The target was the phage-related pyocin activator protein PrtN from Neisseriales, or possibly one domain of it.

Target sequence: MSRTAFLLMAQYEKPLIPLESAAADFLGISARLAKERAAAGTLPFPTMRLADSQKAPRLVHVDDLAKWIDETREDARKQWERSQV

Starting binder, a 121-residue nanobody: QVQLVESGGGLVQAGDSLRLSCAASGLTVNTYLMGWFRQAPGREREFVASIFPNSNETYGTDSVKGRFAISRDNAKNTMYLQMNSLKPEDTAVYYCAAVDRPRGLYGTEYWGQGTQVTVSS

This is the structural model for those sequences.
Amino acid sequence: MSRTAFLLMAQYEKPLIPLESAAADFLGISARLAKERAAAGTLPFPTMRLADSQKAPRLVHVDDLAKWIDETREDARKQWERSQV
Amino acid sequence: QVQLVESGGGLVQAGDSLRLSCAASGLTVNTYLMGWFRQAPGREREFVASIFPNSNETYGTDSVKGRFAISRDNAKNTMYLQMNSLKPEDTAVYYCAAVDRPRGLYGTEYWGQGTQVTVSS
């Protein structure tokens, strides 16, 4: 677990975040599109259901969300460095 | 002024227990996300456990799950980390931390000075 995950828990007050909340906050997409991408496996982080039911909400663990955030930050830093003289 | 002061660290043998305390002033431990981090020499600081505001809900990293328990005493404005079945890999400086809940990733972070825990094999 990273420091980013600790800060995410401060924001959401729980270690498992509803997909629609994470998608709105970090991807800027609708709940419908988020569900479509989760089913297609095209989100930048894994999702899960805690129950064996299609009605169970999809969740994102703060560790997985934080990993994606930290990796995206590192990639952005590397791209920015390549654009410098 | 916010202060977080850790205590309770020391030198122990593998298998022993320790309880760390984080005494807070300038904030209320019940209304902030509170947690413990640790940093071993040459390693980056890593998350250990947290306790959620206005709740007894806690979360701990897998490496300490079942061995460490976080709690707080609102009357004493103090957070605790009970560490059982200590292993040499638990050797680190332990820090308590607090984050202003409404700001999340951009919130003000408060850190203690740390307390050393050394577990000999």
């Amino acid at each position: 677990m990273s420091r980013t995950a600790f800060l995410l828990m401060a924001q959401y007050e729980k270690p498992l975040i509803p997909l629609e909340s994470a998608a709105a906050d970090f991807l800027g997409i609708s709940a419908r599109l988020a569900k479509e991408r989760a089913a297609a496996g095209t989100l930048p982080f894994p999702t899960m259901r805690l129950a064996d039911s299609q009605k169970a909400p999809r969740l994102v663990h703060v560790d997985d969300l934080a990993k994606w955030i930290d990796e995206t930050r590192e990639d952005a830093r590397k791209q920015w460095e390549r654009s410098q003289v | 002024q916010v202060q977080l002061v850790e205590s309770g660290g020391g030198l122990v043998q593998a298998g022993d227990s320790l309880r760390l305390s984080c005494a807070a002033s300038g904030l209320t431990v019940n209304t902030y996300l509170m947690g413990w981090f640790r940093q071993a020499p040459g390693r980056e600081r890593e998350f250990v456990a947290s306790i959620f505001p206005n709740s007894n809900e806690t979360y701990g990293t897998d490496s300490v799950k079942g061995r460490f328990a976080i709690s707080r005493d609102n009357a004493k404005n103090t957070m605790y980390l009970q560490m059982n079945s200590l292993k040499p890999e638990d050797t680190a400086v332990y820090y308590c931390a607090a984050v202003d809940r409404p700001r999340g990733l951009y919130g003000t972070e408060y850190w203690g000075q740390g307390t050393q825990v050394t577990v000999s094999s």

The site centered on a helical stretch of the target, where hydrophobic Phe6, Leu7 and Met9 lay between charged Arg3 and a loop bearing Glu13, Lys14 and Pro15. Numbering runs sequentially along each chain, without an antibody scheme. All structures and binding effects described here were computed, not measured, and remain predictions however plausible they seem.

## Mutant 1: positions 31, 52 and 53

The first mutant combined Thr31→Lys in the binder's CDR1 with Phe52→Gly and Pro53→Ala in CDR2. Thr31 had no steady contact, Phe52 lay against the target's Met9, Glu13 and Lys14, and Pro53 grazed Glu13. This binder was predicted to underperform the starting design. It could not be placed reliably on the target. Removing the aromatic ring was a plausible cost, though no substitution was isolated.

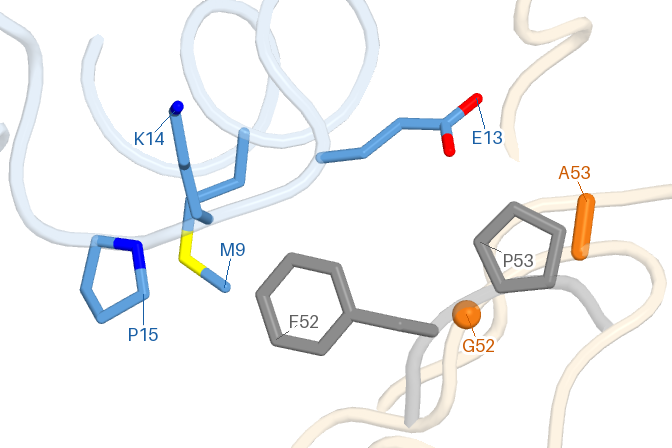
Phe52→Gly and Pro53→Ala near the target's Met9, Glu13, Lys14 and Pro15, with old side chains gray, new ones orange and target residues blue. These views use one predicted model apiece and draw its polar contacts as dashes; only those that persist from model to model count as bonds in the text.

## Mutant 2: position 35

Gly35→Phe altered a CDR1 residue that only brushed the target's Phe6. It loosened the predicted hold relative to the starting design. No dependable pose emerged, but a ring probably needed more room than the glycine site offered.

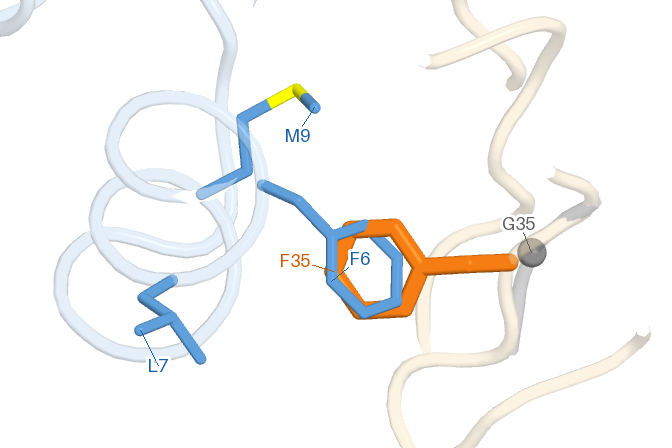
Gly35→Phe laid onto the earlier pose, beside the target's Phe6, Leu7 and Met9.

## Mutant 3: positions 35, 50 and 52

Gly35→Lys was combined with Ser50→Arg and Phe52→Tyr in CDR2. Gly35 and Ser50 bordered the target's Phe6, while Phe52 covered Met9, Glu13 and Lys14. Following these substitutions, predicted binding was reduced. The new contacts were unresolved. Long, charged side chains may have suited the surroundings of Phe6 poorly, although the tyrosine could also have contributed.

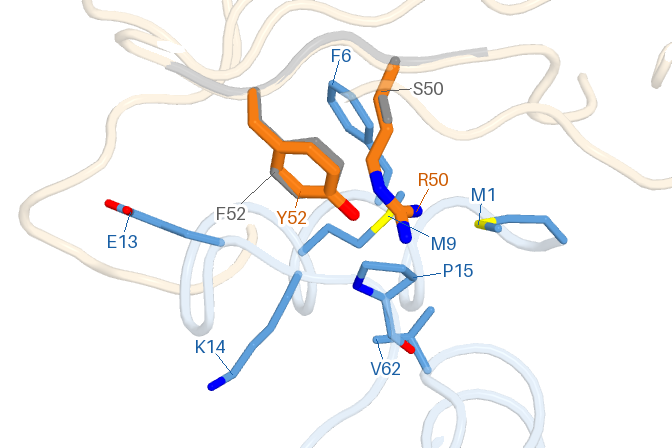
Phe52→Tyr and Ser50→Arg overlaid on the earlier pose, with target residues including Phe6, Met9, Glu13 and Lys14.

## Mutant 4: position 97

Ala97→Trp enlarged a CDR3 residue that rested against the target's Phe6. The prediction was for weaker binding. The model settled on no clear arrangement, and the indole may have crowded a space that a methyl group already filled.

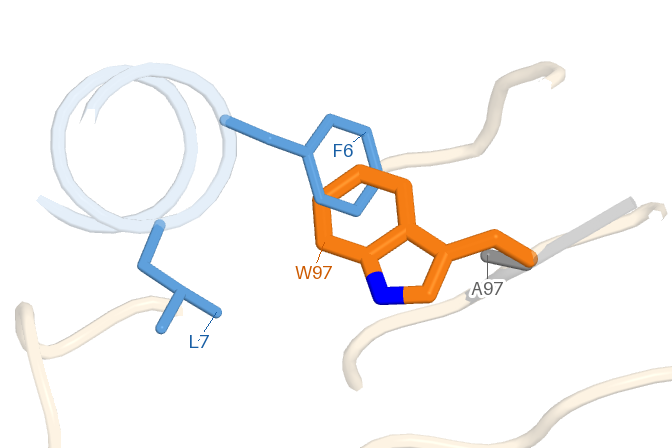
Ala97→Trp laid onto the earlier pose, near the target's Phe6 and Leu7.

## Mutant 5: positions 33, 99 and 109

Leu33→Asn in CDR1 accompanied Val99→Glu and Glu109→Ala in CDR3. Leu33 and Val99 shared the target's Phe6 and Ala10, reaching Met9 and Leu7 respectively. Glu109 touched Leu7 and formed a salt bridge with Arg3. With all three applied, binding was expected to fall. The pose was uncertain. Polar groups facing a hydrophobic helix would shed water with little compensation, a possible explanation for the combined loss.

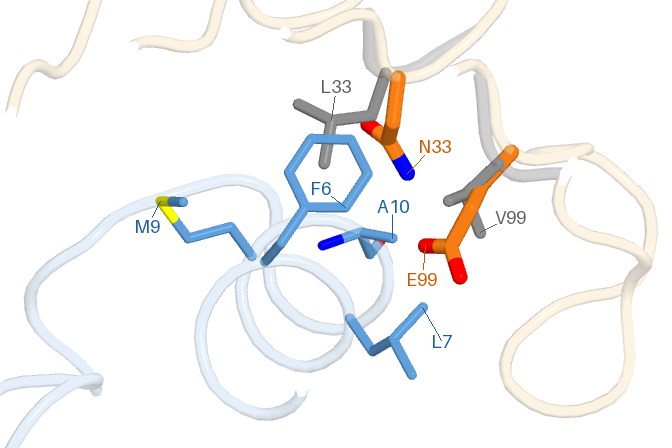
Val99→Glu and Leu33→Asn overlaid on the earlier pose, facing the target's Phe6, Leu7, Met9 and Ala10.

## Mutant 6: position 104

Gly104→Glu added a charge in CDR3, where the glycine skimmed the target's Leu7, Ala10 and Gln11. It was roughly neutral for predicted binding and was not retained. Without a reliable pose, it was unclear how the glutamate was accommodated.

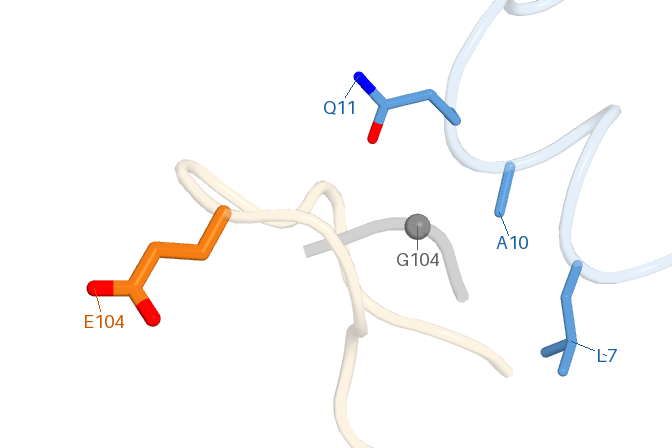
Gly104→Glu laid onto the earlier pose, near the target's Leu7, Ala10 and Gln11.

## Mutant 7: position 34

Met34→Phe replaced a CDR1 residue in marginal contact with the target's Phe6. This binder was predicted to roughly match the starting design, which was kept. Its placement was uncertain, but this side chain usually points into a nanobody's core, which could explain the indifference.

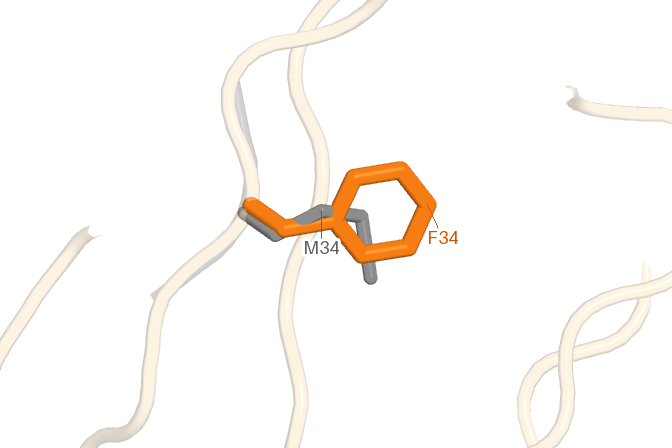
Met34→Phe, with no target residue close enough to be drawn.

## Mutant 8: position 103

Arg103→Lys changed a CDR3 residue that scarcely reached the target's Gln11. It left the predicted hold about as it was and was set aside. No new contacts could be assigned. Preserving the charge at a peripheral position presumably disturbed little.

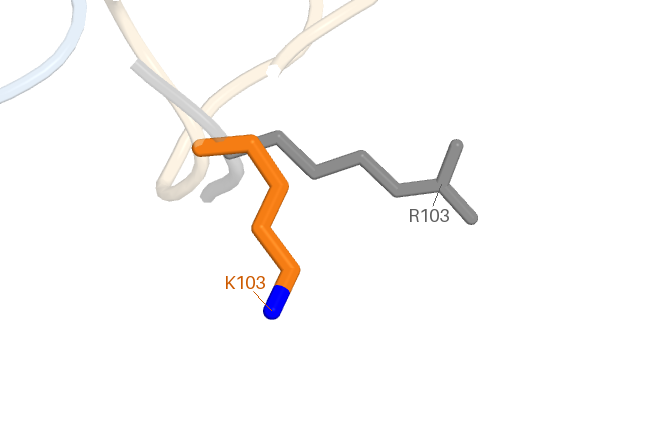
Arg103→Lys, with no target residue within drawing range.

## Mutant 9: position 59

Tyr59→Asp removed a CDR2 side chain that lay against the target's Met1, Met9 and Pro15 and hydrogen-bonded to His61. Following the substitution, computed binding declined. Although the pose was unresolved, a short carboxylate seemed unlikely to replace either the ring's packing or the hydroxyl's reach.

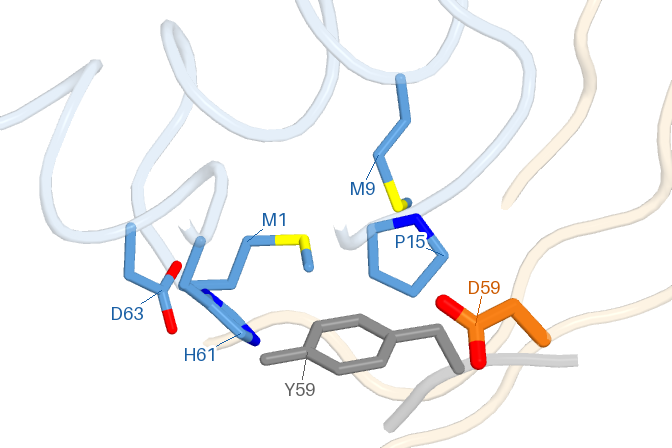
Tyr59→Asp beside the target's Met1, Met9, Pro15, His61 and Asp63.

## Mutant 10: position 52

Phe52→Tyr, now alone, added a hydroxyl to the ring contacting the target's Met9, Glu13 and Lys14. The predicted effect was reduced binding. No trustworthy pose showed why. The site may have required a closely fitting nonpolar ring, consistent with the earlier glycine and tyrosine combinations.

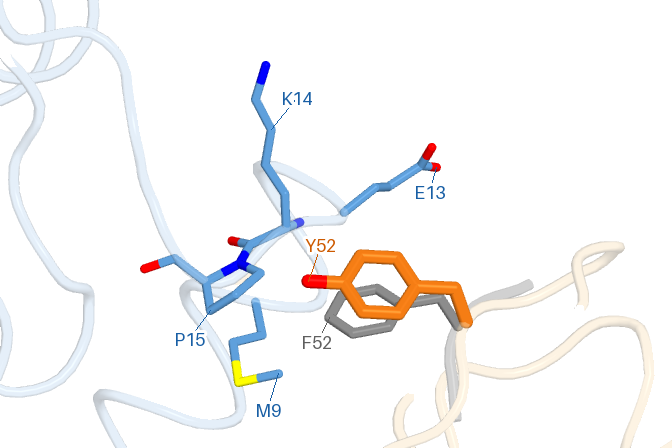
Phe52→Tyr near the target's Met9, Glu13, Lys14 and Pro15.

## Mutant 11: position 109

Glu109→Ile replaced the CDR3 residue that touched the target's Leu7 and paired with Arg3. With it applied, binding was expected to improve, and this mutant became the best design so far.

Ile109 packed against the target's Arg3, Phe6 and Leu7. Hydrophobic contact apparently outweighed the salt bridge, since exposed ion pairs often gain little in competition with water. The improvement came even though the binder's Phe37, Ser50 and Leu105 lost contact with the target's Arg3, Phe6 and Phe26, respectively.

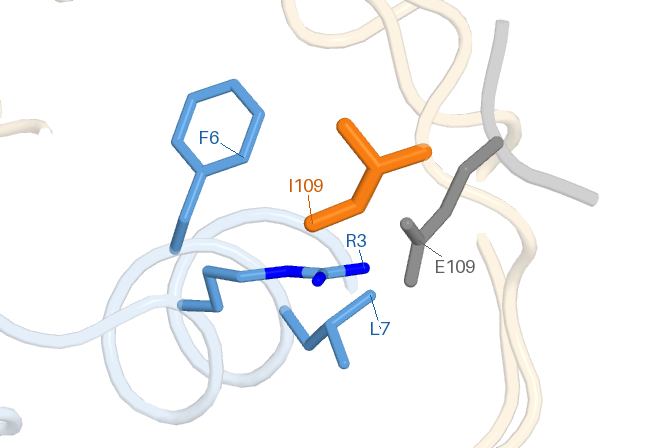
Glu109→Ile beside the target's Arg3, Phe6 and Leu7.

## Mutant 12: positions 33, 35 and 104

Leu33→Gly, Gly35→Glu and Gly104→Tyr were added to the Ile109 design. Leu33 covered the target's Phe6, Met9 and Ala10, Gly35 grazed Phe6, and the Gly104 backbone now hydrogen-bonded to Gln11. The combination was strongly unfavorable for predicted binding. It gave no credible pose. Lost packing and a charge beside Phe6 were both possible causes, and the tyrosine's role was unknown.

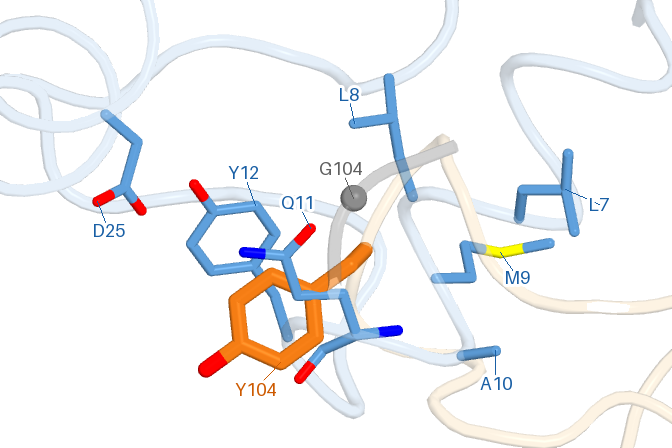
Gly104→Tyr laid onto the earlier pose, with target residues including Leu7, Ala10, Gln11 and Tyr12.

## Mutant 13: positions 97, 100 and 105

Ala97→Glu, Asp100→Phe and Leu105→Met all fell in CDR3. Ala97 met the target's Phe6, Asp100 brushed Ala10, and Leu105 rested on Thr4, Leu7 and Leu8. This binder was predicted to fall far short of the best design so far. Its contacts could not be established. Like tryptophan, glutamate may have been too large for position 97, but its effect was not separated from the others.

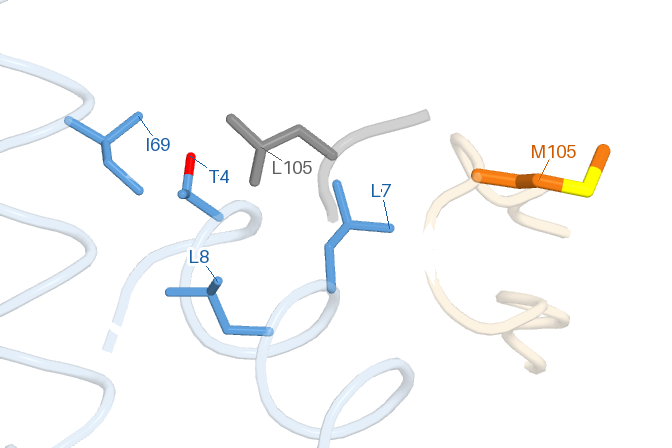
Leu105→Met overlaid on the earlier pose, near the target's Thr4, Leu7, Leu8 and Ile69.

## Mutant 14: positions 35, 105 and 109

Gly35→Ser accompanied Leu105→Met and Ile109→Leu. Gly35 lay at the edge of the target's Phe6, Leu105 met Thr4, Leu7 and Leu8, and Ile109 met Arg3, Phe6 and Leu7. Together they left the predicted hold much looser. With no firm pose, the cause stayed open. Each exchange was chemically mild, suggesting that shape mattered at one or more of these positions.

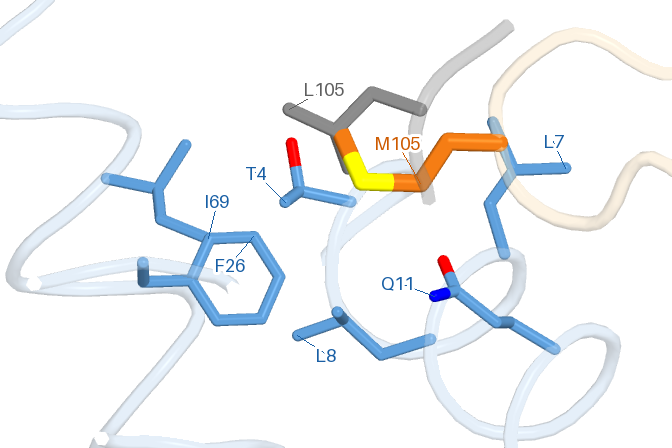
Leu105→Met among the target's Thr4, Leu7, Leu8, Gln11, Phe26 and Ile69.

## Mutant 15: position 53

Pro53→Leu replaced the CDR2 proline, which in the Ile109 design packed against the target's Glu13. Following the substitution, predicted binding was reduced. No reliable contacts were available to explain the loss.

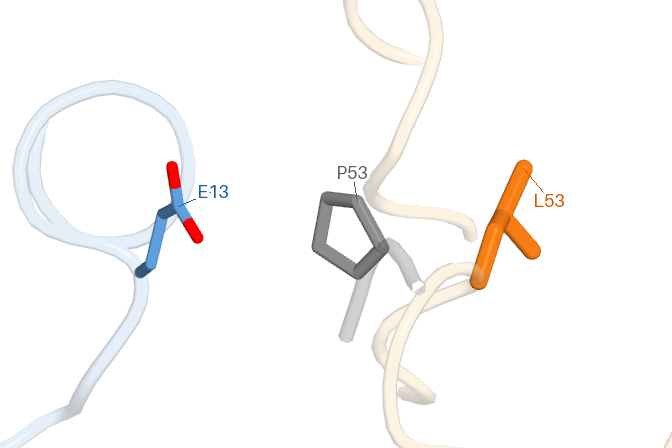
Pro53→Leu near the target's Glu13.

## Mutant 16: positions 33, 102 and 107

Leu33→Phe was combined with Pro102→Ser and Gly107→Ser in CDR3. Leu33 lay on the target's Phe6, Met9 and Ala10, while Pro102 grazed Ala10 and Gln11, and Gly107 grazed Leu7. The prediction was for stronger binding, and all three were carried forward alongside Ile109.

Phe33 kept the leucine's partners, perhaps covering them more fully. Ser102 made no steady contact, and Ser107 formed a backbone hydrogen bond with the target's Arg3. The binder's Arg101 also reached the target's Ala10, and Leu105 regained Phe26. This mutant alone could not apportion the gain.

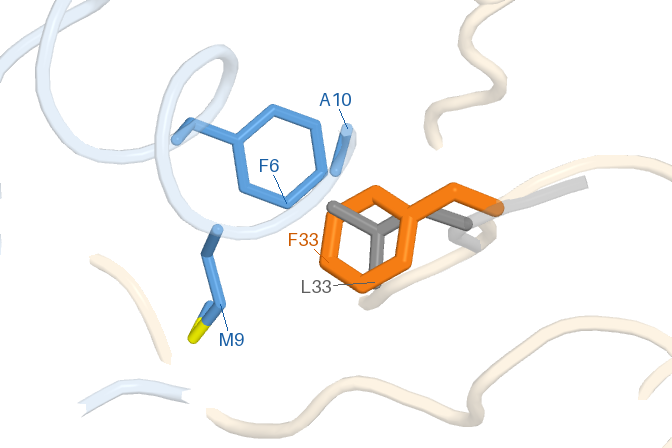
Leu33→Phe against the target's Phe6, Met9 and Ala10.

## Mutant 17: position 53 in a new background

Pro53→Leu was made again, now alongside Phe33, Ser102 and Ser107, with the proline still resting against the target's Glu13. With it applied, binding was expected to increase, making this the best design so far.

Leu53 packed on Glu13, and both it and the binder's Asn54 formed backbone hydrogen bonds with that residue. The binder's Phe52 reached the target's Pro15 and Arg101 hydrogen-bonded to the Ala10 backbone, while Ile109 lost Phe6. Replacing proline frees a backbone NH, which may have helped only once the other substitutions had positioned the loop suitably.

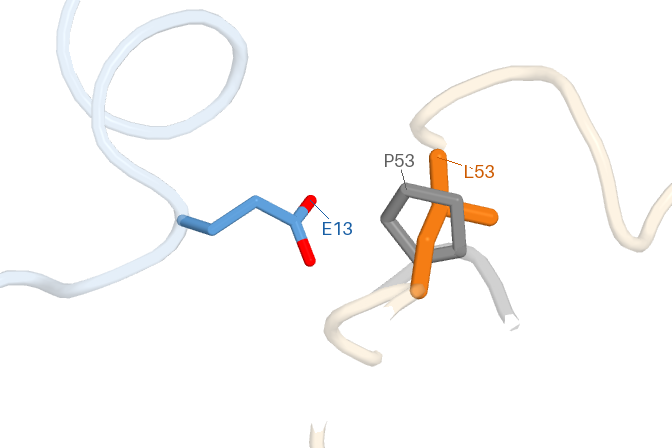
Pro53→Leu beside the target's Glu13.

## Mutant 18: position 33

Phe33→Leu restored the original CDR1 residue where the ring covered the target's Phe6, Met9 and Ala10. It was strongly unfavorable for predicted binding and was discarded. No convincing pose remained. This single substitution isolated the value of Phe33 in this background, where its broader, flatter surface probably fitted the helix better.

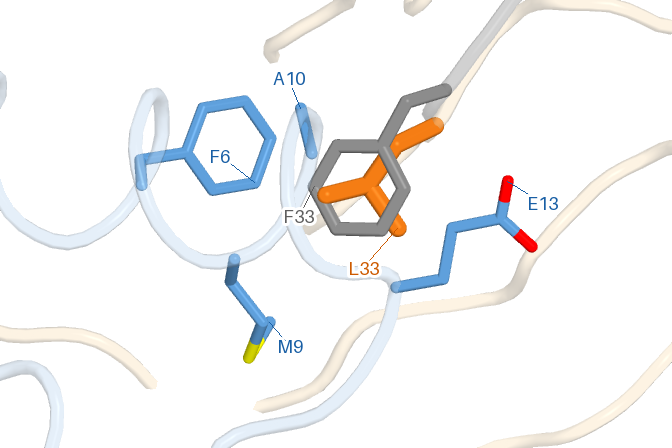
Phe33→Leu near the target's Phe6, Met9, Ala10 and Glu13.

## The resulting design

The best design overall was mutant 17, carrying Leu33→Phe, Pro53→Leu, Pro102→Ser, Gly107→Ser and Glu109→Ile. It was predicted to bind far better than the starting nanobody, with moderate confidence in the modelled interface.

Final sequence: QVQLVESGGGLVQAGDSLRLSCAASGLTVNTYFMGWFRQAPGREREFVASIFLNSNETYGTDSVKGRFAISRDNAKNTMYLQMNSLKPEDTAVYYCAAVDRSRGLYSTIYWGQGTQVTVSS

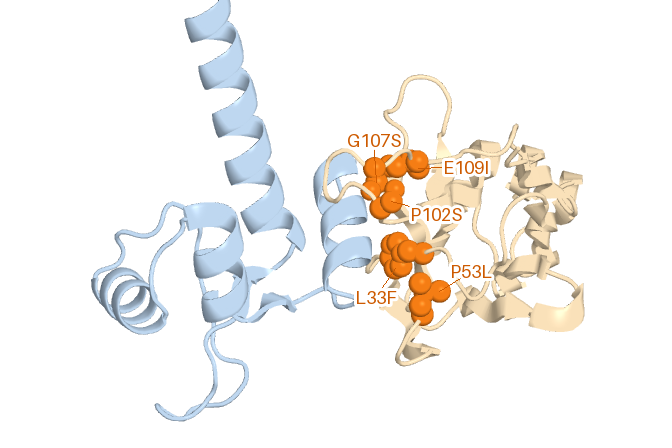
The final complex, with the target pale blue, the binder pale orange and the side chains that differ from the start as orange spheres.

The predictions favored close hydrophobic coverage of the target's Phe6, Leu7, Met9 and Ala10. The binder supplied it through Phe33, Ala97, Val99 and framework Phe37 and Phe47, with Leu105 extending to the target's Leu8, Phe26 and Ile69. At binder position 109, isoleucine was preferred to a salt-bridging glutamate.

Around the target's Glu13 loop, the predictions favored phenylalanine at binder position 52 and tyrosine at 59, whose hydrogen bond reached the target's His61. Leu53 and its backbone hydrogen bond were favored only in the background containing Phe33, Ser102 and Ser107.

The predictions argued against bulk at binder positions 35 and 97, a hydroxyl on ring 52, and smaller replacements for Phe33 or Tyr59. Less directly, since the evidence came from combinations, they also disfavored charged side chains facing the target's Phe6.